Engineer: The target is SkfE, the SkfA peptide export ATP-binding protein from Corynebacterium. Its sequence is: MRPKFKENVTLNVNCTYGHGEPLGSLRYQFHPGTMYALTGPNGSGKSTLLATIAGELAPLDGEVLYDATPTSTGTTGVSLIAESVFFPDLTVGEHLDLLKLRRENIVEPWALSNILNAPLWALSSGQRQRAYLGMQLGAHAEVLLIDEPERHLDSDWTDFLIEHLRYLGEQGVCVLVATHSPRVMEGCDEVLRLGEE

The binder is a 123-residue nanobody, starting as: EVQLVESGGGVVQPGGSLRLSCAASGFIFSRYALYWYRQAAGIERELIASISPINITEYVDSVKGRFTISRDNSENTMYLQMNSLRAEDTGLYYCTAVGAFPFPRTGEPPEYWGQGTLVTVSS

The predicted pose of the binder on its target:
Amino acid sequence: MRPKFKENVTLNVNCTYGHGEPLGSLRYQFHPGTMYALTGPNGSGKSTLLATIAGELAPLDGEVLYDATPTSTGTTGVSLIAESVFFPDLTVGEHLDLLKLRRENIVEPWALSNILNAPLWALSSGQRQRAYLGMQLGAHAEVLLIDEPERHLDSDWTDFLIEHLRYLGEQGVCVLVATHSPRVMEGCDEVLRLGEE
Amino acid sequence: EVQLVESGGGVVQPGGSLRLSCAASGFIFSRYALYWYRQAAGIERELIASISPINITEYVDSVKGRFTISRDNSENTMYLQMNSLRAEDTGLYYCTAVGAFPFPRTGEPPEYWGQGTLVTVSS
């Protein structure tokens, strides 16, 4: 019988992560409803750590446990927001239909109305980032992992993103954001600084 | 308790102006997209203007250049400045607020409606 986490722990990380060679180690307990910034220089392994927590990459040593279950077993409560993993030939509107998303929840808040009939390959990087975030931030997850979500966003859209992530935290979601942006870090409850160069 | 209260309606001559207000309470105003709808007698409600939490606005063609939507988050109030009014602008004007952030488990944002304020454009 596997022991459950202590009260108020969603994710227990105690691992070494990397691609054959270690990029870093982390021993930390992440709590529900809390927004964490993961920061550090390029090469500190932010993306590799997120992939490891998501169960997409095995830790080199140790383990990552979601609700006392290793994440490598395909635990469904952990969601990694994948950058630009869409079908390029489908329109924004077709993606919304395919994913069975309510358009009114996404289209107006993320300013997508003028591009609904455009295929993703035809979008600017900023338009694609808004579509990407709008389609994935409403996903049902208990742990949300995001790698540099402010990429391609101006300051106003970055503030909107931060407010959305804080709202998710208030709803009980554990949010981990890999970021270099001081503005995003200031919006988080905790900042974890990975590695040094 | 959530409330949306429209005001500023009235009777005006063609070519005149009115400014509608929608005062909100009971929710975090800055997290909501806001809309003006109008309903003429015997016609379905028509969306005429919208404003996002970050002040991105959209209008239907029939009001572009004549109507301006705005919001003041510090006063929890949305406005509709209506200029160059025409007889076909007559109707009951509603404000609405729709949460910009769906609940993670249901995907359904809260949606609130006001009672409406009457605008009559007559010679």
């Amino acid at each position: 019988m596997r022991p459950k986490f202590k009260e108020n722990v969603t994710l227990n990380v105690n691992c070494t992560y990397g691609h054959g060679e270690p990029l870093g180690s982390l021993r930390y307990q992440f709590h529900p409803g809390t927004m964490y910034a993961l920061t550090g220089p390029n090469g500190s392994g932010k993306s590799t750590l997120l992939a490891t927590i998501a169960g997409e990459l095995a830790p080199l040593d140790g383990e990552v446990l979601y609700d006392a279950t290793p994440t490598s077993t395909g635990t469904t409560g952990v969601s990694l927001i994948a950058e630009s993993v869409f079908f390029p030939d489908l329109t924004v509107g077709e993606h919304l239909d395919l994913l069975k998303l309510r358009r009114e929840n996404i289209v107006e808040p993320w300013a997508l109305s003028n591009i609904l009939n455009a295929p993703l390959w035809a979008l600017s990087s900023g338009q694609r980032q808004r579509a990407y975030l709008g389609m994935q931030l409403g996903a049902h997850a208990e742990v949300l992992l995001i790698d540099e979500p402010e990429r391609h966003l101006d300051s106003d859209w970055t503030d909107f993103l931060i407010e959305h992530l804080r709202y998710l935290g208030e709803q009980g979601v554990c949010v981990l954001v890999a970021t270099h942006s001081p503005r995003v870090m200031e919006g988080c409850d905790e900042v974890l600084r990975l590695g040094e160069e | 308790e959530v409330q949306l209260v429209e005001s500023g309606g009235g009777v005006v001559q063609p070519g005149g102006s009115l400014r509608l207000s929608c005062a909100a309470s009971g929710f975090i105003f800055s997290r909501y997209a806001l809309y003006w709808y109008r309903q003429a007698a015997g016609i379905e409600r028509e969306l005429i203007a919208s404003i996002s939490p970050i002040n991105i606005t959209e209008y239907v063609d029939s009001v572009k250049g004549r109507f301006t939507i705005s919001r003041d988050n510090s006063e929890n109030t949305m406005y509709l400045q209506m200029n160059s009014l025409r007889a076909e602008d007559t109707g009951l004007y509603y404000c609405t607020a729709v949460g910009a952030f769906p609940f993670p488990r249901t995907g359904e944002p809260p949606e609130y409606w006001g009672q409406g304020t009457l605008v009559t454009v007559s010679s």

Where does it sit?

Analyst: Against several target helices and their adjoining loops. Every structure and binding outcome here comes from computation rather than experiment. Numbering runs sequentially along each chain, without an antibody scheme.

Engineer: The first trial changes the binder's alanine 33 to leucine, in CDR1. Is predicted binding up, down or flat?

Analyst: Up, by a large margin. Ala33 has no steady contact, whereas Leu33 rests against target Glu108 and Pro109, and binder Ile54 also gains contact with target Asp156. The longer nonpolar side chain probably fills space that alanine leaves empty. This becomes the working design.

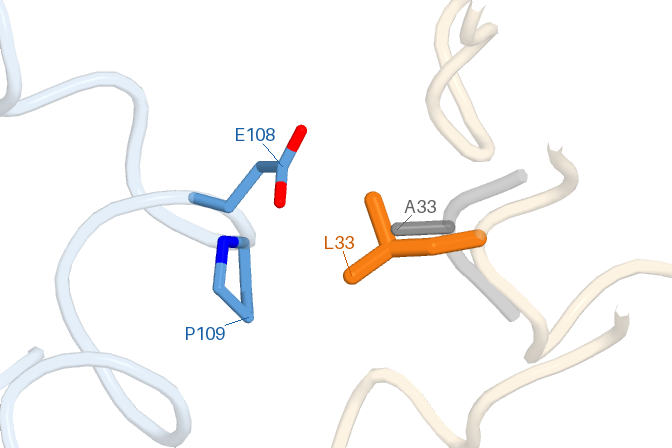
Alanine 33 to leucine, with the old side chain gray, the new one orange, and target Glu108 and Pro109 blue. Here and below, any dashes link polar atoms that lie close in one sampled model; a bond that most other predictions lack is treated as absent in the text.

Engineer: How would leucine 33 to alanine, with serine 50 to threonine and isoleucine 54 to valine in CDR2, change engagement?

Analyst: It greatly weakens predicted engagement. No reliable pose emerges, so the new contacts are unknown. Losing Leu33 probably matters, but Ile54 lies against target Asp156, Trp157 and Phe160, and Ser50 grazes target Glu108, so those substitutions may contribute too.

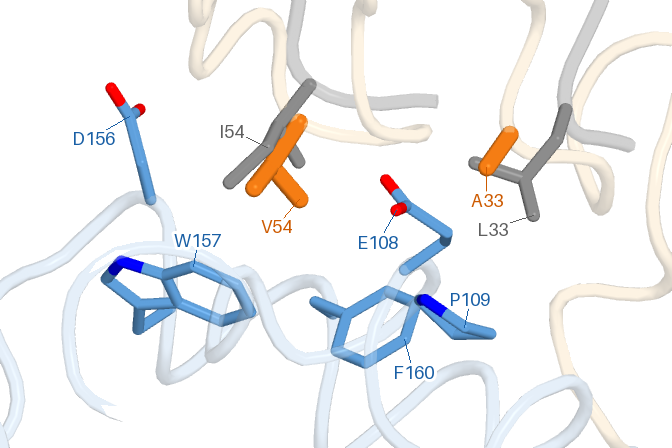
Isoleucine 54 to valine and leucine 33 to alanine, with target Glu108, Pro109, Asp156, Trp157 and Phe160.

Engineer: Does threonine 106 to glycine, in CDR3, tighten or loosen the modelled complex?

Analyst: Neither; it is about the same. Neither residue touches the target steadily, which may be why removing the side chain costs so little. Thr106 stays.

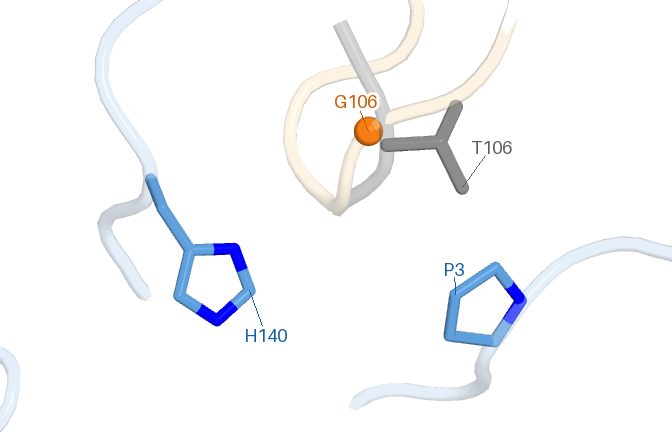
Threonine 106 to glycine, with target Pro3 and His140.

Engineer: Is arginine 105 to methionine, also in CDR3, a gain or a loss?

Analyst: Seemingly a wash in the predictions. Arg105 contacts target Pro3, and methionine adds target Phe5 and His140. The extra contact brings no evident benefit, so Arg105 stays.

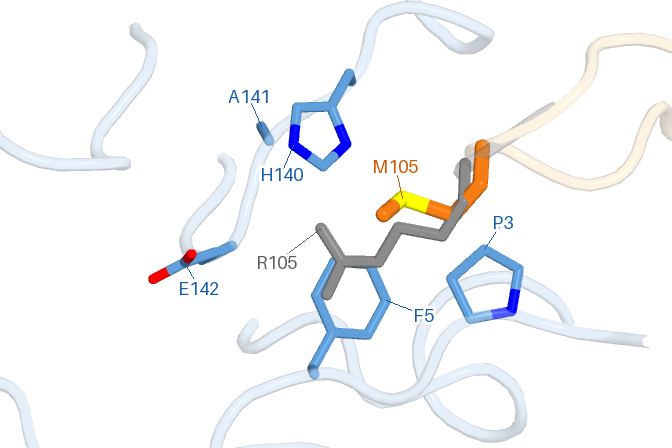
Arginine 105 to methionine, with target Pro3, Phe5 and His140.

Engineer: Up, down or flat for leucine 33 to asparagine?

Analyst: Predicted binding is sharply down. Leucine's packing against target Glu108 and Pro109 dwindles to a brush with Pro109. Asparagine is similar in size but polar, and probably suits the proline ring less well.

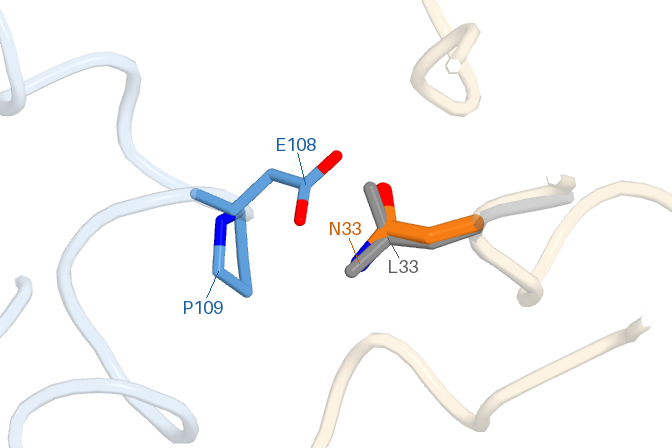
Leucine 33 to asparagine, with target Glu108 and Pro109.

Engineer: How would leucine 33 to glycine change engagement?

Analyst: It weakens modelled engagement greatly. Glycine has no side chain to lay against target Glu108 and Pro109, and the pose shifts, suggesting that leucine helps seat the binder. Leu33 stays.

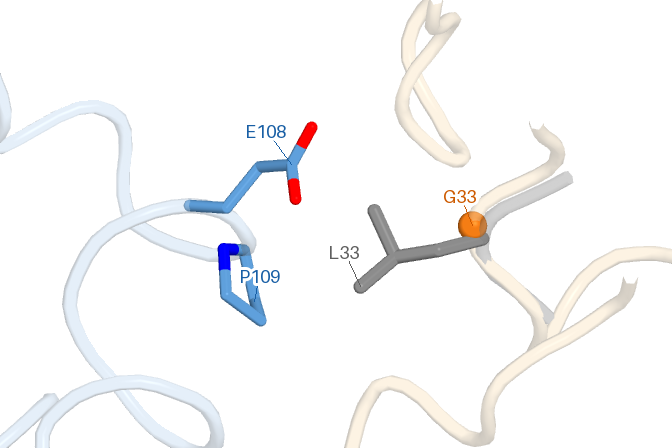
Leucine 33 to glycine, with target Glu108 and Pro109.

Engineer: Does threonine 106 to serine tighten or loosen the complex?

Analyst: Neither; predicted binding is essentially unchanged. Serine, like threonine, finds no steady partner. Together with the glycine trial, this suggests that the side chain matters little here. The working design keeps Thr106.

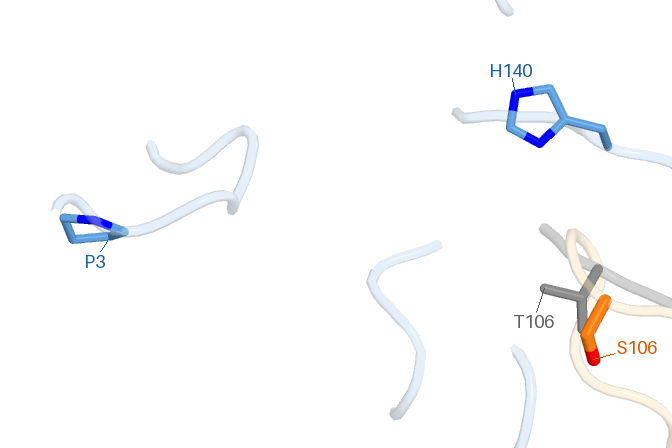
Threonine 106 to serine, with target Pro3 and His140.

Engineer: Is isoleucine 54 to tryptophan a gain or a loss?

Analyst: A large predicted loss. Ile54 fits against target Asp156, Trp157 and Phe160, while the variant cannot be placed with confidence. Tryptophan might seem suited to aromatic neighbours, but its rigid rings may be too bulky for this spot. Ile54 stays.

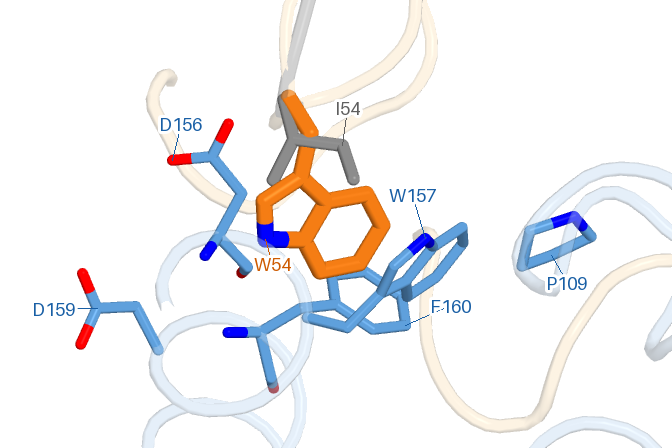
Isoleucine 54 to tryptophan, laid onto the earlier design's pose, with target Asp156, Trp157 and Phe160.

Engineer: For glycine 107 to proline, in CDR3, is binding up, down or flat?

Analyst: Flat, as modelled. Gly107 makes a backbone hydrogen bond to target Asn105, whereas proline only skims target Arg102 and Asn105. Proline has no backbone amide hydrogen to donate, and the contacts don't explain why losing the bond is tolerated. Gly107 stays.

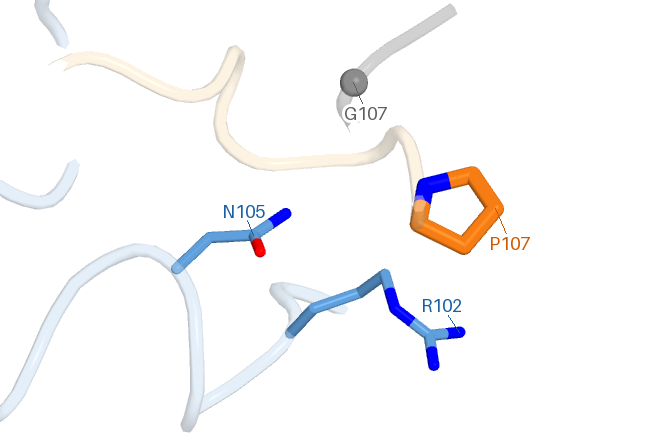
Glycine 107 to proline, with the old binder laid onto the new pose beside target Arg102 and Asn105.

Engineer: How would changing the binder's own proline 109 to arginine, in CDR3, affect engagement?

Analyst: It strengthens predicted engagement. The proline rests on target Asn105. Arginine keeps that contact, reaches target Pro109 and hydrogen-bonds to the backbone of target Glu104. Binder Gly107 also gains a backbone hydrogen bond to target Arg102. Arginine's length and hydrogen-bond donors plausibly account for the gain, and Arg109 joins the working design.

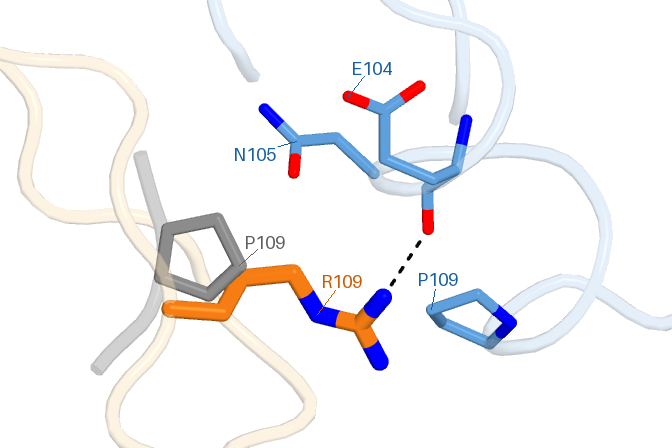
Binder proline 109 to arginine, with target Glu104, Asn105 and Pro109.

Engineer: Do arginine 31 to tyrosine in CDR1, leucine 33 to asparagine and arginine 105 to phenylalanine together tighten or loosen the complex?

Analyst: They loosen the modelled complex greatly. Arg31 forms salt bridges with target Glu163 and Glu170, though it lies near the like-charged target Arg166. Tyrosine keeps contact with target Tyr167 and hydrogen-bonds to Glu170, but forfeits the bridges. Asn33 scarcely reaches target Glu108 and Pro109, while Phe105 adds target Pro3 and His140 to the existing Phe5 contact.

Elsewhere, binder Arg109 gains a salt bridge with target Glu108 and binder Ala100 loses target Phe160, among other changes. Asn33 was very costly alone, so it could explain the drop without the other substitutions being harmful. None is kept.

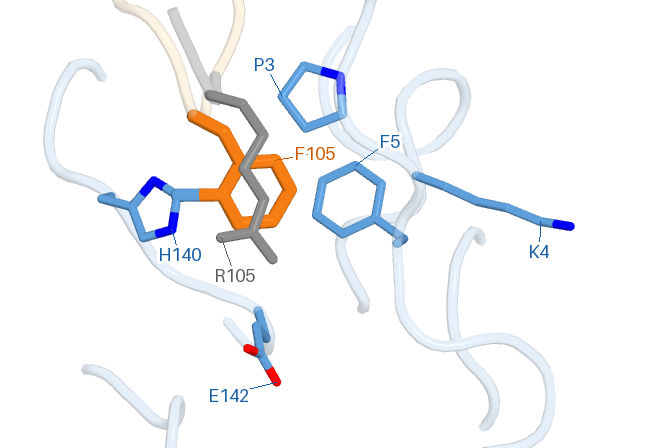
Arginine 105 to phenylalanine, with target Pro3, Phe5 and His140.

Engineer: Take arginine 31 to tyrosine, phenylalanine 101 to glutamine and arginine 109 to valine. Gain or loss?

Analyst: A large predicted loss, with no dependable pose. The substitutions remove Arg31's charge, the Arg109 side chain that bonds to target Glu104, and the CDR3 ring that lies against target Phe160, Glu163, His164 and Tyr167. Any of these could matter, and this trial cannot separate them.

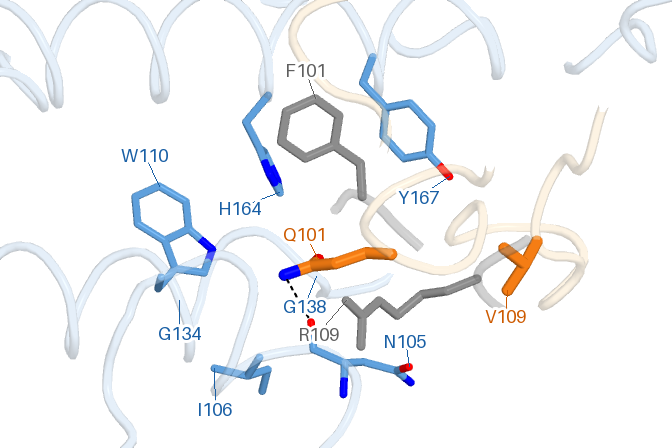
Phenylalanine 101 to glutamine and arginine 109 to valine, with target Asn105, His164 and Tyr167.

Engineer: Up, down or flat for leucine 33 to valine, isoleucine 54 to valine and arginine 105 to serine?

Analyst: Down, in the prediction. Val33 loses target Pro109 and only grazes Glu108. Val54 retains target Asp156, Trp157 and Phe160, and Ser105 trades target Phe5 for a faint touch on Met1. The shorter reach at position 33 is a plausible cause, though it isn't isolated. The working design stands.

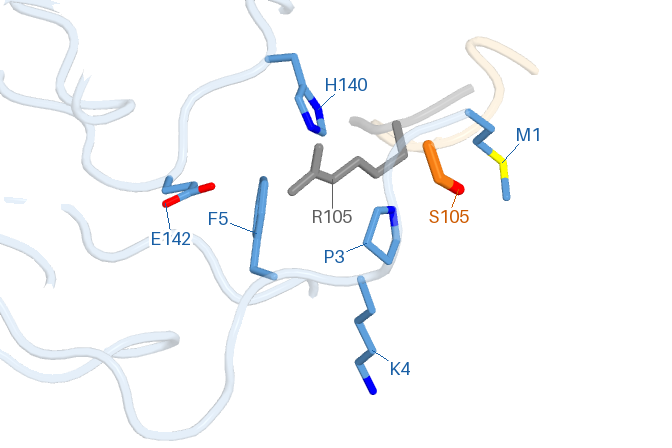
Arginine 105 to serine, with target Met1, Pro3, Phe5 and His140.

Engineer: With Arg109 now present, how would leucine 33 to asparagine alone change engagement?

Analyst: It again weakens predicted engagement greatly. Steady contact with target Glu108 and Pro109 disappears at this position, the pose shifts, and binder Gly107 loses its bond to target Arg102. Arg109 apparently cannot make up for the missing leucine.

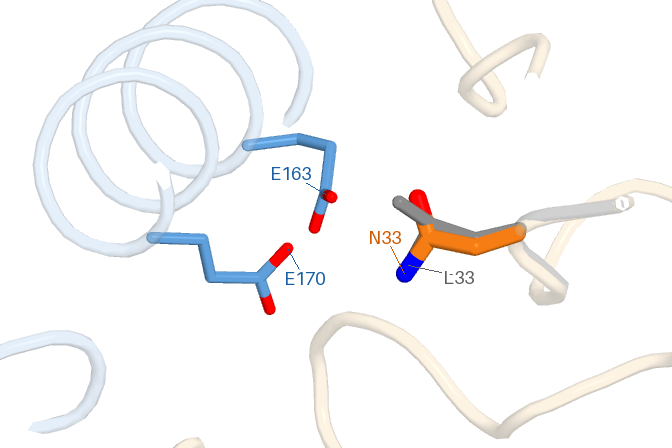
Leucine 33 to asparagine, with the old binder laid onto the new pose and target Glu163 and Glu170 drawn.

Engineer: Does leucine 33 to tryptophan tighten or loosen the complex?

Analyst: It loosens the modelled complex by a large margin. Tryptophan still meets target Glu108 and Pro109, and binder Arg109 even gains a salt bridge with that glutamate, so the contacts don't explain the result. Since smaller, polar and larger residues all fare worse, leucine's particular shape may be what fits. It stays.

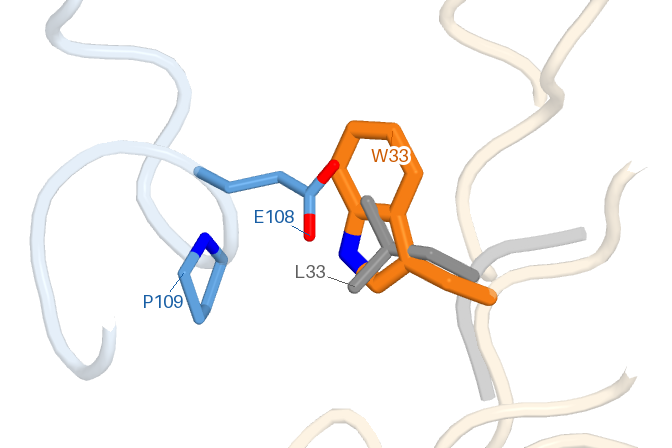
Leucine 33 to tryptophan, with target Glu108 and Pro109.

Engineer: Is serine 30 to arginine in CDR1, with proline 102 to threonine and proline 104 to asparagine in CDR3, a gain or a loss?

Analyst: A predicted gain. Ser30 has no steady partner, while Arg30 forms a salt bridge with target Glu163. Thr102 rests on target Asn105, as the proline does. Pro104 contacts target Leu168 and Gln171 and has a backbone hydrogen bond to His140. Asn104 instead lies against target Leu101, Ile106 and Gly138, pairs backbone to backbone with target Arg102 and Gly138, and hydrogen-bonds to the backbone of target Met135.

The pose shifts too. Binder Phe103 gains target Pro3 and Gln171, and binder Arg105 leaves target Phe5 to bond with the backbone of Leu99. Removing the prolines may free the loop to form these bonds, but no single substitution can take the credit. All three enter the working design.

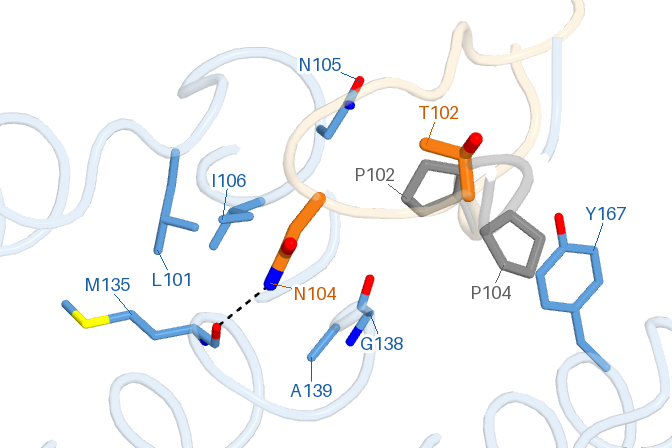
Proline 104 to asparagine and proline 102 to threonine, with the old binder laid onto the new pose beside target Leu101, Asn105, Ile106, Met135 and Gly138.

Engineer: Up, down or flat for phenylalanine 101 to leucine?

Analyst: Predicted binding is down. Leucine touches the same target residues, Phe160, Glu163, His164 and Tyr167, so no lost partner explains it. A flat aromatic ring may fit this ring-rich patch more closely than a branched chain. Phe101 stays.

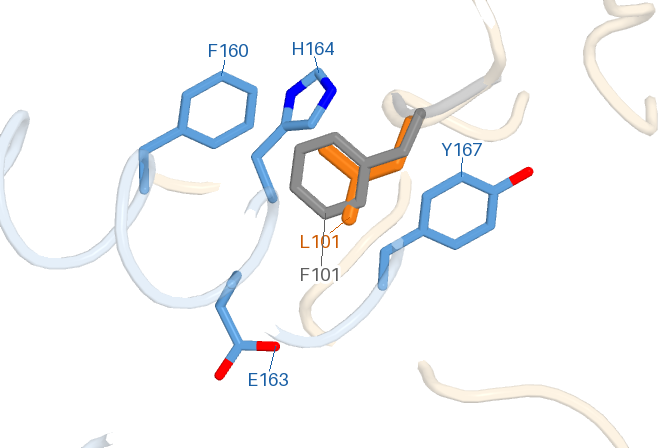
Phenylalanine 101 to leucine, with target Phe160, Glu163, His164 and Tyr167.

Engineer: Which design comes out best overall?

Analyst: The one carrying serine 30 to arginine, alanine 33 to leucine, proline 102 to threonine, proline 104 to asparagine and proline 109 to arginine. Its predicted binding is far better than the start's, and its interface is modelled with confidence. Its sequence is: EVQLVESGGGVVQPGGSLRLSCAASGFIFRRYLLYWYRQAAGIERELIASISPINITEYVDSVKGRFTISRDNSENTMYLQMNSLRAEDTGLYYCTAVGAFTFNRTGERPEYWGQGTLVTVSS

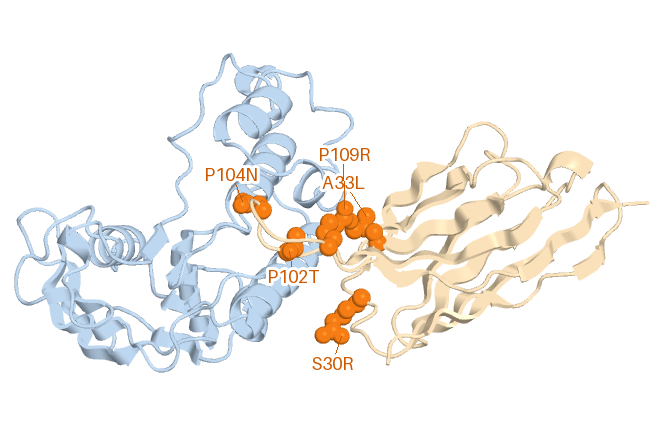
The whole final complex, with the target pale blue, the binder pale orange and the side chains that differ from the start as orange spheres.

Engineer: What does this target want from a binder?

Analyst: The predictions favor closely fitted nonpolar side chains: leucine at binder position 33 against target Glu108 and Pro109, isoleucine at 54 against target Trp157 and Phe160, and phenylalanine at 101 among target Phe160, His164 and Tyr167.

Around these, they favor arginine at 109, reaching the backbone of target Glu104. Binder Arg30, Thr102 and Asn104 are favored as a group, with a salt bridge to target Glu163 and a CDR3 that bonds to the target's backbone. Binder Arg31 complements target Glu163 and Glu170, though its contribution is never isolated.

Single substitutions at binder positions 105, 106 and 107 make little predicted difference in the designs where they are tried. The predictions argue against a small or polar residue at 33, tryptophan at 33 or 54, and giving up the aromatic ring at 101.